Designing a minibinder against a putative gamma-glutamylcyclotransferase

The chemical problem at this site was to cover a largely helical surface where nonpolar side chains lie among charged ones. Burying the former is generally favorable, while taking water away from the latter is costly unless they find new partners. The target was a putative gamma-glutamylcyclotransferase from Youhaiella tibetensis, and the binder had 69 residues. Every structure and binding effect here was computed, not measured.

Target sequence: MDRSLSQPLFVYGTLMDGDMRRAVLGRETALFRAEAPGFRTVFFPGRVYPALIATEGASAVGFLLDGLTSGDFDALDRYEEDEYERRPIEVLEGTHRLLAQTYWPLASIPADSLPWMLEDWQRNHKVRALVEAFEVHSR

Starting binder: SEEEVDRELAEEMEEFGRVAQAMFDRVTAGFSPEQRARSRATLDEALRERRAARRARRLRRLRRRQRAQ

Co-folded model of the target and the binder:
């Protein structure tokens, strides 16, 4: 049985939340702390979820998800819809540089967009997001 | 018929409501009373929206079947 090799996925937003990952993917994945140097995590315009913006001297905190199948990427693409697309990004796992995929915003992100904080989203928006995400895996 | 759609939807939403309530309890266990109340309102709104969306989908499916006959 052949398995396709895929690059890991860097997540910096709502998928940093374990309940959201389980709702979207329907399973547990290998997970490693990581960061993306040269970026900040800010609000996607008009949304409660985030985007990356290039910012010299900054670093976007996140996780690497490893061992993803083509089915997992299909579910993630449905979750991200048409507001993001997968693109390569250089990340650090500890001191190791590696190339990963990430969901990059397709809209222009204003330089003055406010910082997006996972804890604030978890407090204010996670409940709705989980109700809506149940449809990704419901029969 | 619309009555069959509403009956089936009520059964679906009752089951979904139990799942959503369990998730709500887990997620909000450490929230203050004020934050929990806001989260409850959000949950209730999300469930109403889901019911409306599911009803619309079921009615579109029913209308397609009727036109095919």
């Amino acid at each position: 049985m052949d398995r396709s090799l895929s690059q890991p996925l860097f997540v910096y937003g709502t998928l940093m939340d374990g309940d959201m990952r389980r709702a979207v993917l329907g399973r547990e994945t290998a997970l490693f702390r990581a960061e993306a140097p040269g970026f900040r995590t800010v609000f996607f315009p008009g949304r409660v979820y985030p985007a990356l913006i290039a910012t010299e001297g900054a670093s976007a905190v996140g996780f690497l998800l490893d061992g993803l199948t083509s089915g997992d990427f299909d579910a993630l693409d449905r979750y991200e819809e048409d507001e993001y697309e997968r693109r390569p990004i250089e990340v650090l796992e500890g001191t190791h540089r590696l190339l990963a995929q990430t969901y990059w915003p397709l809209a222009s992100i204003p330089a003055d967009s406010l910082p997006w904080m996972l804890e604030d989203w978890q407090r204010n928006h996670k409940v709705r997001a989980l109700v809506e995400a149940f449809e990704v895996h419901s029969r | 018929s619309e009555e069959e759609v509403d009956r089936e939807l009520a059964e679906e939403m009752e089951e979904f409501g139990r799942v959503a309530q369990a998730m709500f309890d887990r997620v909000t266990a450490g929230f203050s009373p004020e934050q929990r109340a806001r989260s409850r309102a959000t949950l209730d709104e999300a469930l109403r929206e889901r019911r409306a969306a599911r009803r619309a989908r079921r009615l579109r499916r029913l209308r397609r079947r009727q036109r095919a006959q």

Each round altered the reference, meaning the best design so far, initially the starting binder.

Round 1 made the changes F16D+M23E in the binder's first helix, where Phe16 lay against target Val131 and Phe134, and Met23 against target Leu130. Predicted affinity decreased sharply, and the binder could not be placed reliably. Two carboxylates were probably too costly to bury on this nonpolar patch, though neither was tested alone.

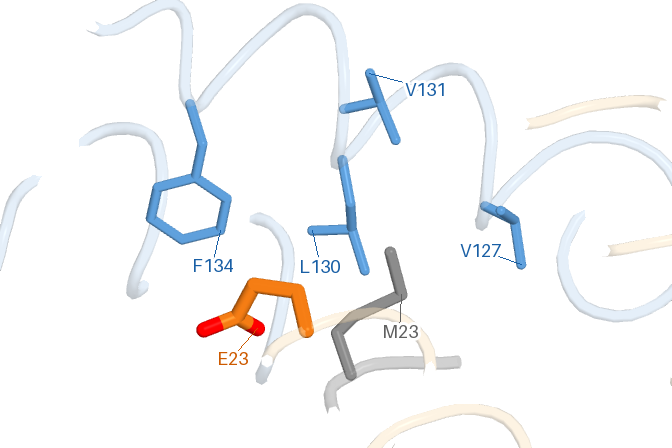
M23E near target Val127, Leu130, Val131 and Phe134, with the old side chain gray, the new one orange and target residues blue. Dashes in these pictures mark polar contacts in a single prediction; the text goes by what most predictions agree on, which may be fewer bonds.

Round 2 tried F31H in the binder's loop, where Phe31 rested on target Arg123. There was a large decrease in predicted affinity, and no dependable binding geometry emerged. The smaller, more polar histidine ring may have covered the arginine less well.

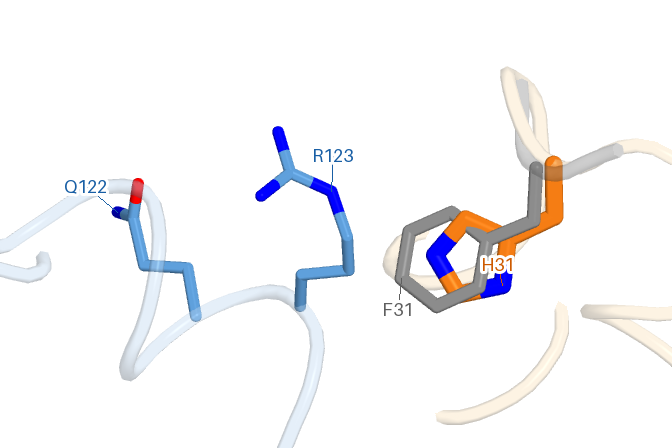
F31H beside target Gln122 and Arg123.

Round 3 brought S39M+A46M to the binder's second helix. Ser39 had grazed target Arg123 and Val127, and Ala46 had sat against target Val131. Predicted affinity decreased. Met39 reached target Val127, and Met46 reached target Arg128, Val131 and Glu132, but binder Leu43 left Val127 and binder Glu49 lost its salt bridge to Arg128. The added bulk seemed to displace useful contacts.

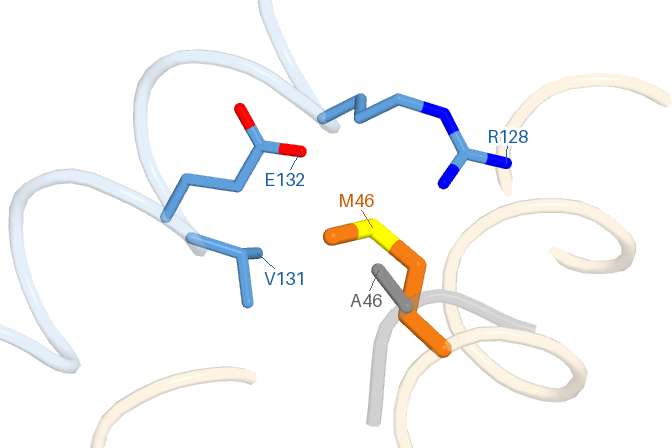
A46M with target Arg128, Val131 and Glu132.

Round 4 tested Q35D+R51A in the same helix. Gln35 had leaned on target Arg123 and hydrogen-bonded to its backbone, whereas Arg51 had no lasting contact. Predicted affinity increased, and this design became the reference. Asp35 stayed against Arg123 and formed a salt bridge with it, while Ala51 had no partner. Binder Ala46 also met target Arg128, and binder Arg54 paired with target Glu135. Better charge matching was a plausible cause, although the two changes were not separated.

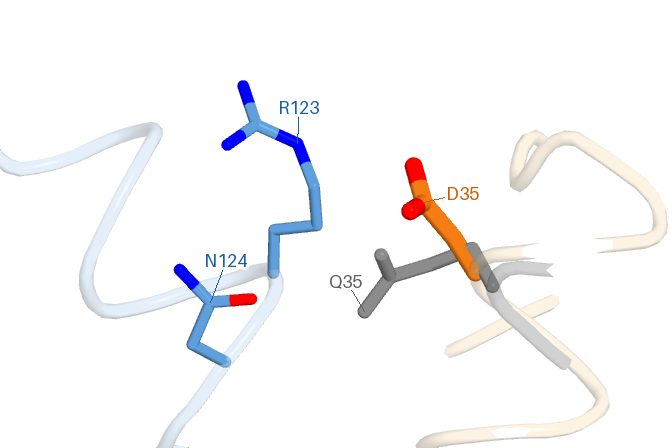
Q35D beside target Arg123 and Asn124.

Round 5 combined F31Y+L43E, replacing the loop ring on target Arg123 and a second-helix leucine on target Val127. Predicted affinity decreased steeply, leaving the bound arrangement uncertain. A charge beside valine could have been responsible, as could the added hydroxyl in the loop.

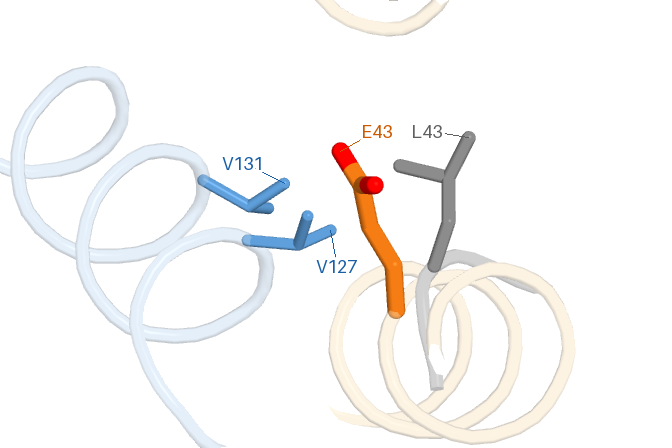
L43E near target Val127 and Val131, with the variant laid onto the earlier design's pose.

Round 6 introduced R38N+E49T in the second helix. Arg38 had brushed target Arg123 and Asn124, while Glu49 formed a salt bridge with target Arg128, close to the like charge of target Glu132. The result was a large decrease in predicted affinity. Neither new residue held a contact, and binder Ala46 slipped off Arg128. Losing the salt bridge may have outweighed any relief from repulsion, but R38N could also have contributed.

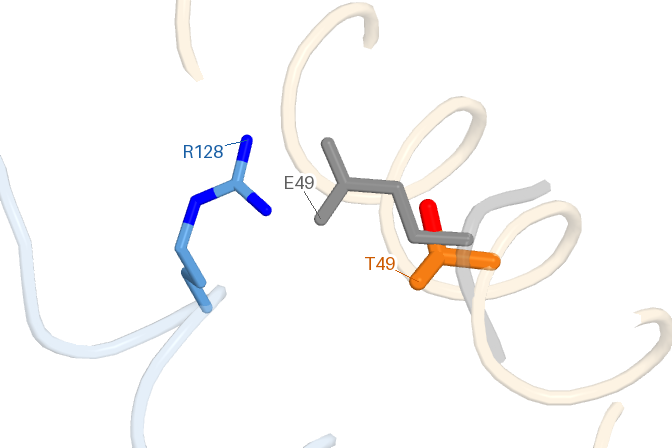
E49T with target Arg128.

Round 7 reversed a second-helix charge with R57E. Arg57 had paired with target Glu135 while lying near target Arg139. Predicted affinity was essentially unchanged, so the reference stayed. Glu57 found no stable partner, and binder Arg54 also lost its bridge to Glu135, suggesting that these ion pairs added little overall.

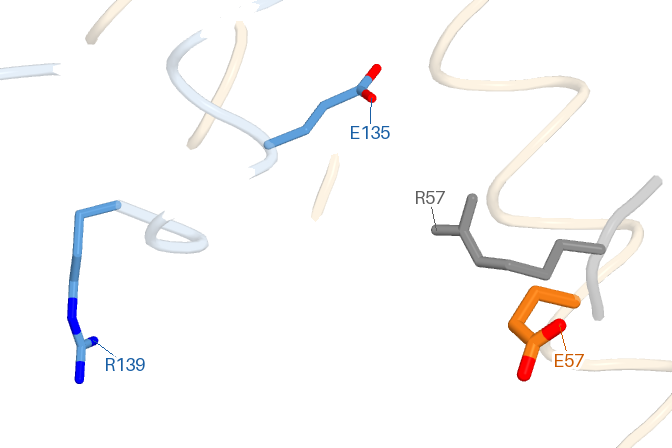
R57E with target Glu135 and Arg139.

Round 8 made the single change T42D, at a second-helix threonine that lay against target Arg128. Predicted affinity increased, and Asp42 was carried forward. It only skimmed target Asn124 and Arg128, but binder Glu45 now nestled against Arg128 besides forming its salt bridge. Extra negative charge near that arginine probably helped, even without a direct ion pair.

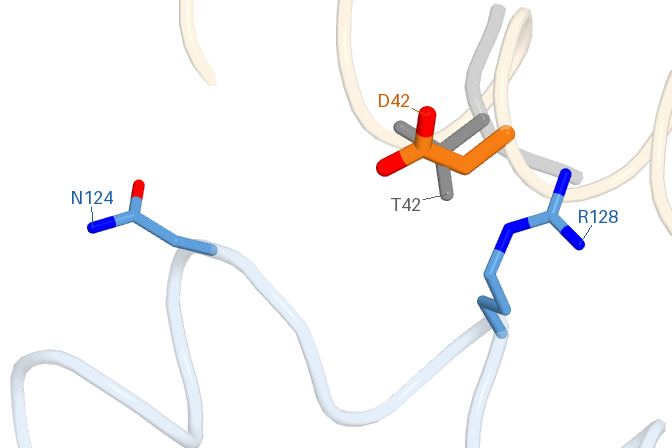
T42D near target Asn124 and Arg128.

Round 9 tried R60E, farther along the second helix, where Arg60 had no persistent contact. Predicted affinity stayed about level, and the change was not kept. Glu60 did not engage the target either, which probably explained the indifference to charge.

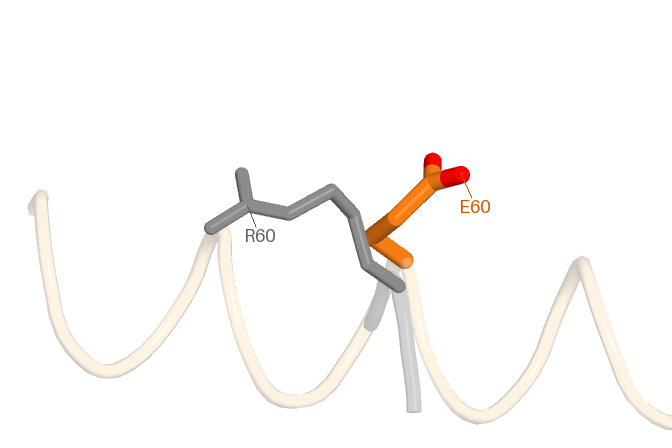
R60E, with the old binder laid onto the new pose and no target residue close enough to draw.

Round 10 applied F31L+D35S to two binder residues resting on target Arg123, the aspartate also through a salt bridge. Predicted affinity decreased greatly. Leu31 held no contact, Ser35 scarcely reached Arg123, and binder Glu45 lost its packing against target Arg128. The likely cause was a loosened hold on Arg123 from both positions.

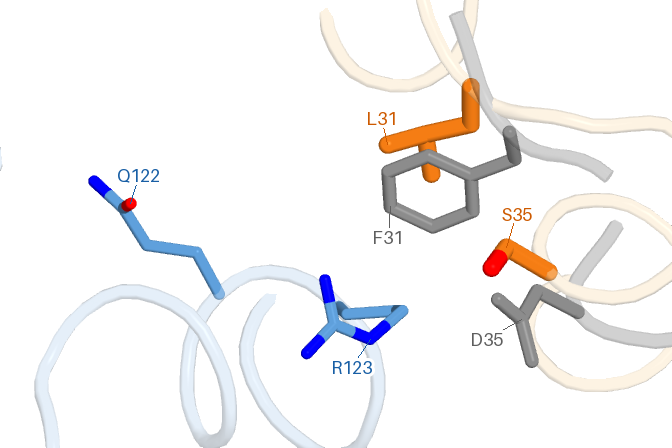
F31L+D35S beside target Gln122 and Arg123.

Round 11 tested R38K+A46L. In the reference, Arg38 hydrogen-bonded to target Asn124 and Ala46 touched target Val131. A decrease in predicted affinity followed. Lys38 only grazed Asn124, and Leu46 spread over target Arg128, Val131 and Glu132. The binder's first helix gained contacts, but its Leu43 lost target Val127 and its Glu45 lost Arg128. The resemblance to round 3 suggested crowding at position 46, though neither round isolated it.

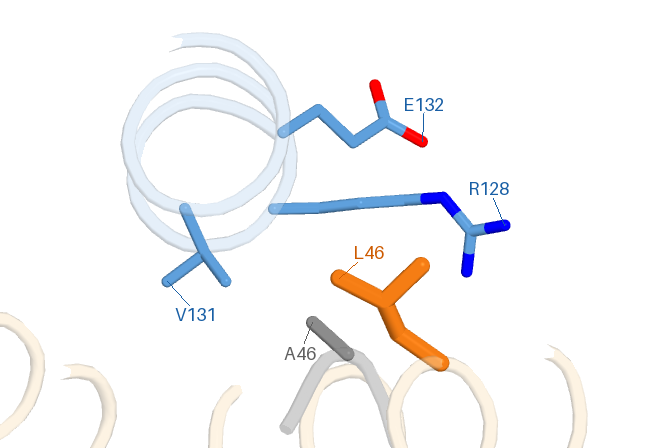
A46L with target Arg128, Val131 and Glu132.

Round 12 combined V5I+S39N. Val5, early in the first helix, had no regular partner, and Ser39 only just reached target Arg123 and Val127. Predicted affinity increased, and both changes entered the reference. Ile5 remained uninvolved, while Asn39 hydrogen-bonded to the backbone of Arg123 and settled against Val127. Binder Met23 and Val27 also closed onto that valine. These contacts pointed to the snug fit of the amide, without excluding a contribution from Ile5.

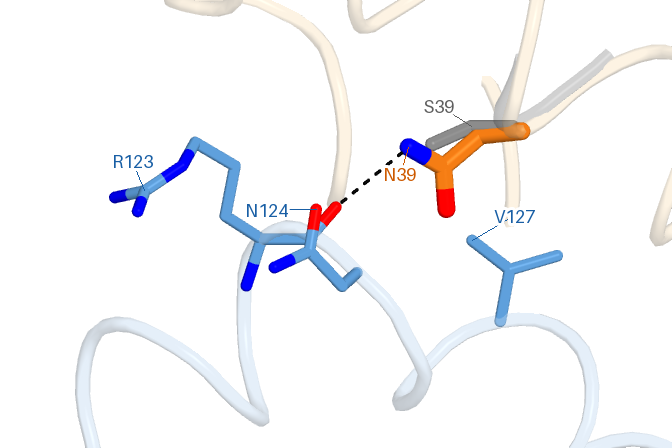
S39N with target Arg123, Asn124 and Val127.

Round 13 made F24L in the first helix, where Phe24 covered target Val127. Predicted affinity decreased. Leu24 still touched that valine, so the contacts alone did not explain the result. Perhaps the larger ring filled the space better.

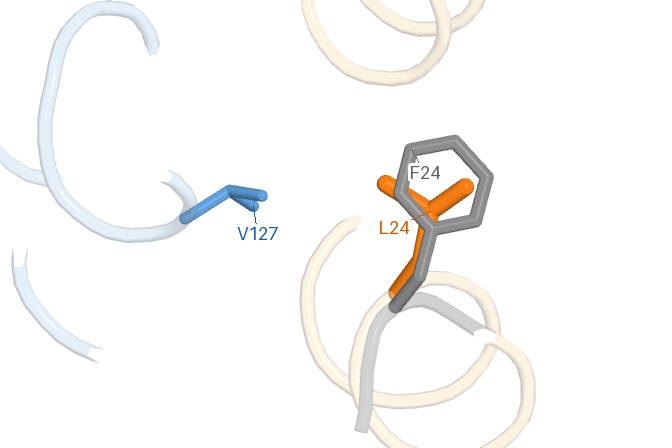
F24L beside target Val127.

Round 14 introduced F31D+N39Y, replacing the ring on target Arg123 and the amide that linked its backbone with target Val127. Predicted affinity decreased by a wide margin. Asp31 had no stable contact, and Tyr39 touched both target residues but lacked the hydrogen bond. Binder Met23, Phe24 and Val27 all left Val127, with Met23 moving onto target Phe134. Tyrosine may have wedged the first helix away, compounding the loss of Phe31.

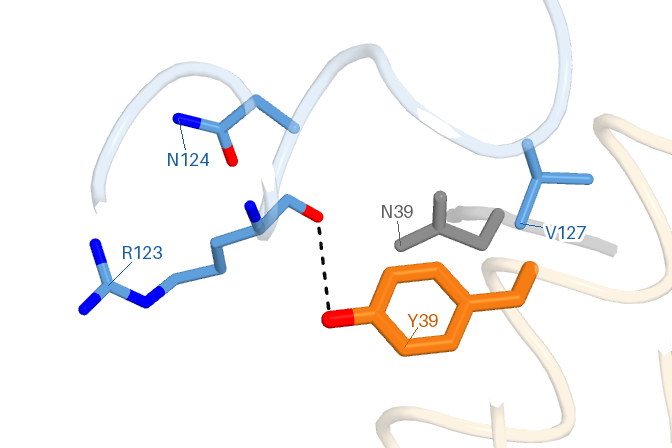
N39Y with target Arg123, Asn124 and Val127.

Round 15 tried L43I+R57Y. Leu43 had rested on target Val127, and Arg57 had bridged to target Glu135. This pair decreased predicted affinity. Ile43 touched target Val127, Arg128 and Val131, while Tyr57 had no partner. Despite new first-helix contacts elsewhere, binder Met23 and Asn39 lost Val127. Since position 57 had tolerated glutamate, the branching of isoleucine near the backbone was the likelier cause.

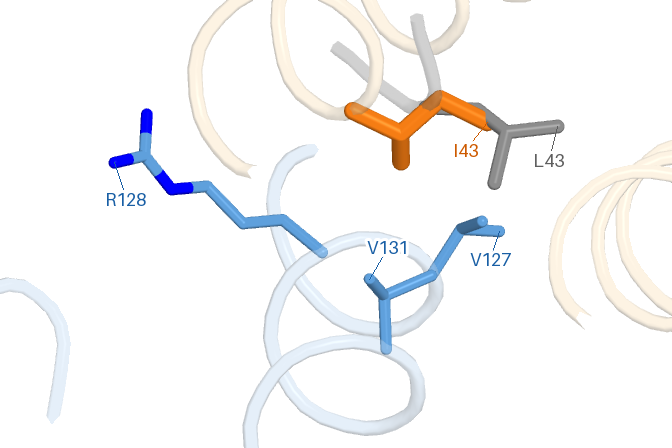
L43I with target Val127, Arg128 and Val131.

Round 16 tested A10D+R50M. Ala10, in the first helix, had no sustained contact, and Arg50, in the second, formed a salt bridge with target Glu135. Predicted affinity hardly moved, and the reference was retained. Asp10 stayed free, while Met50 lay against target Val131 and Glu135. Among other shifts, binder Leu43 gained Val131 as binder Ala46 lost it. New nonpolar contact may have offset the missing ion pair.

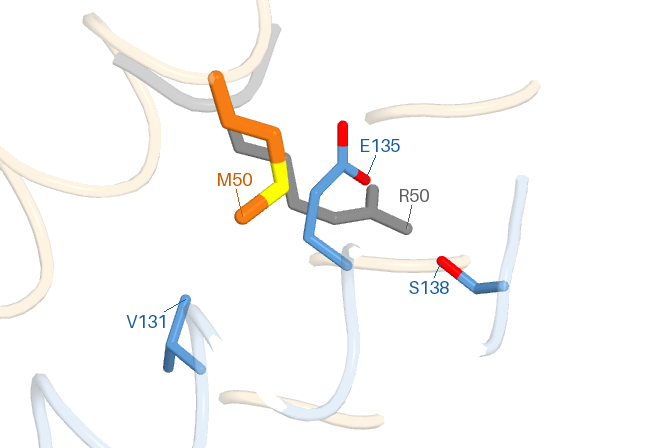
R50M near target Val131, Glu135 and Ser138.

The best design overall came from round 12 and carried V5I+Q35D+S39N+T42D+R51A, with a large increase in predicted affinity over the start and a confidently modelled interface.

Final binder: SEEEIDRELAEEMEEFGRVAQAMFDRVTAGFSPEDRARNRADLDEALRERAAARRARRLRRLRRRQRAQ

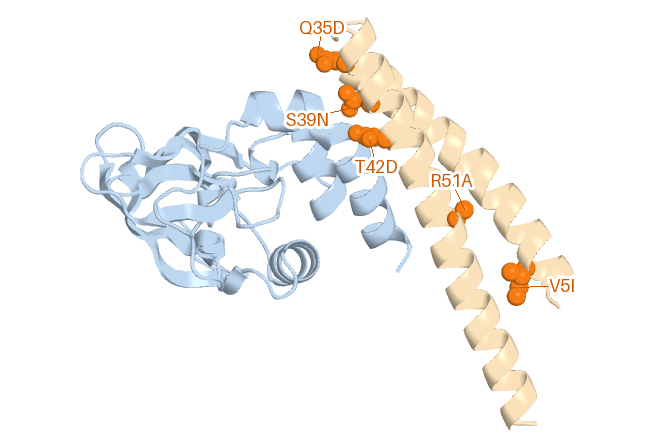
The whole final complex, with the target pale blue, the binder pale orange and side chains that differ from the start as orange spheres.

The predictions favored a nonpolar core, with binder Phe16, Met23, Phe24, Val27 and Leu43 covering target Val127, Leu130, Val131 and Phe134, and a small alanine at binder position 46. Around target Arg123, they favored binder Phe31, Asp35 and a backbone hydrogen bond from Asn39, with binder Arg38 reaching target Asn124. Near target Arg128, they preferred acidic side chains at binder positions 42, 45 and 49. Binder positions 50, 57 and 60 appeared more forgiving.

They disfavored charges in the core, replacement of Phe31, leucine at position 24 and bulky side chains at 39 or 46, although several of these lessons rested on paired changes. Extra contacts did not increase predicted affinity when they came at the expense of the binder's fit around target Val127.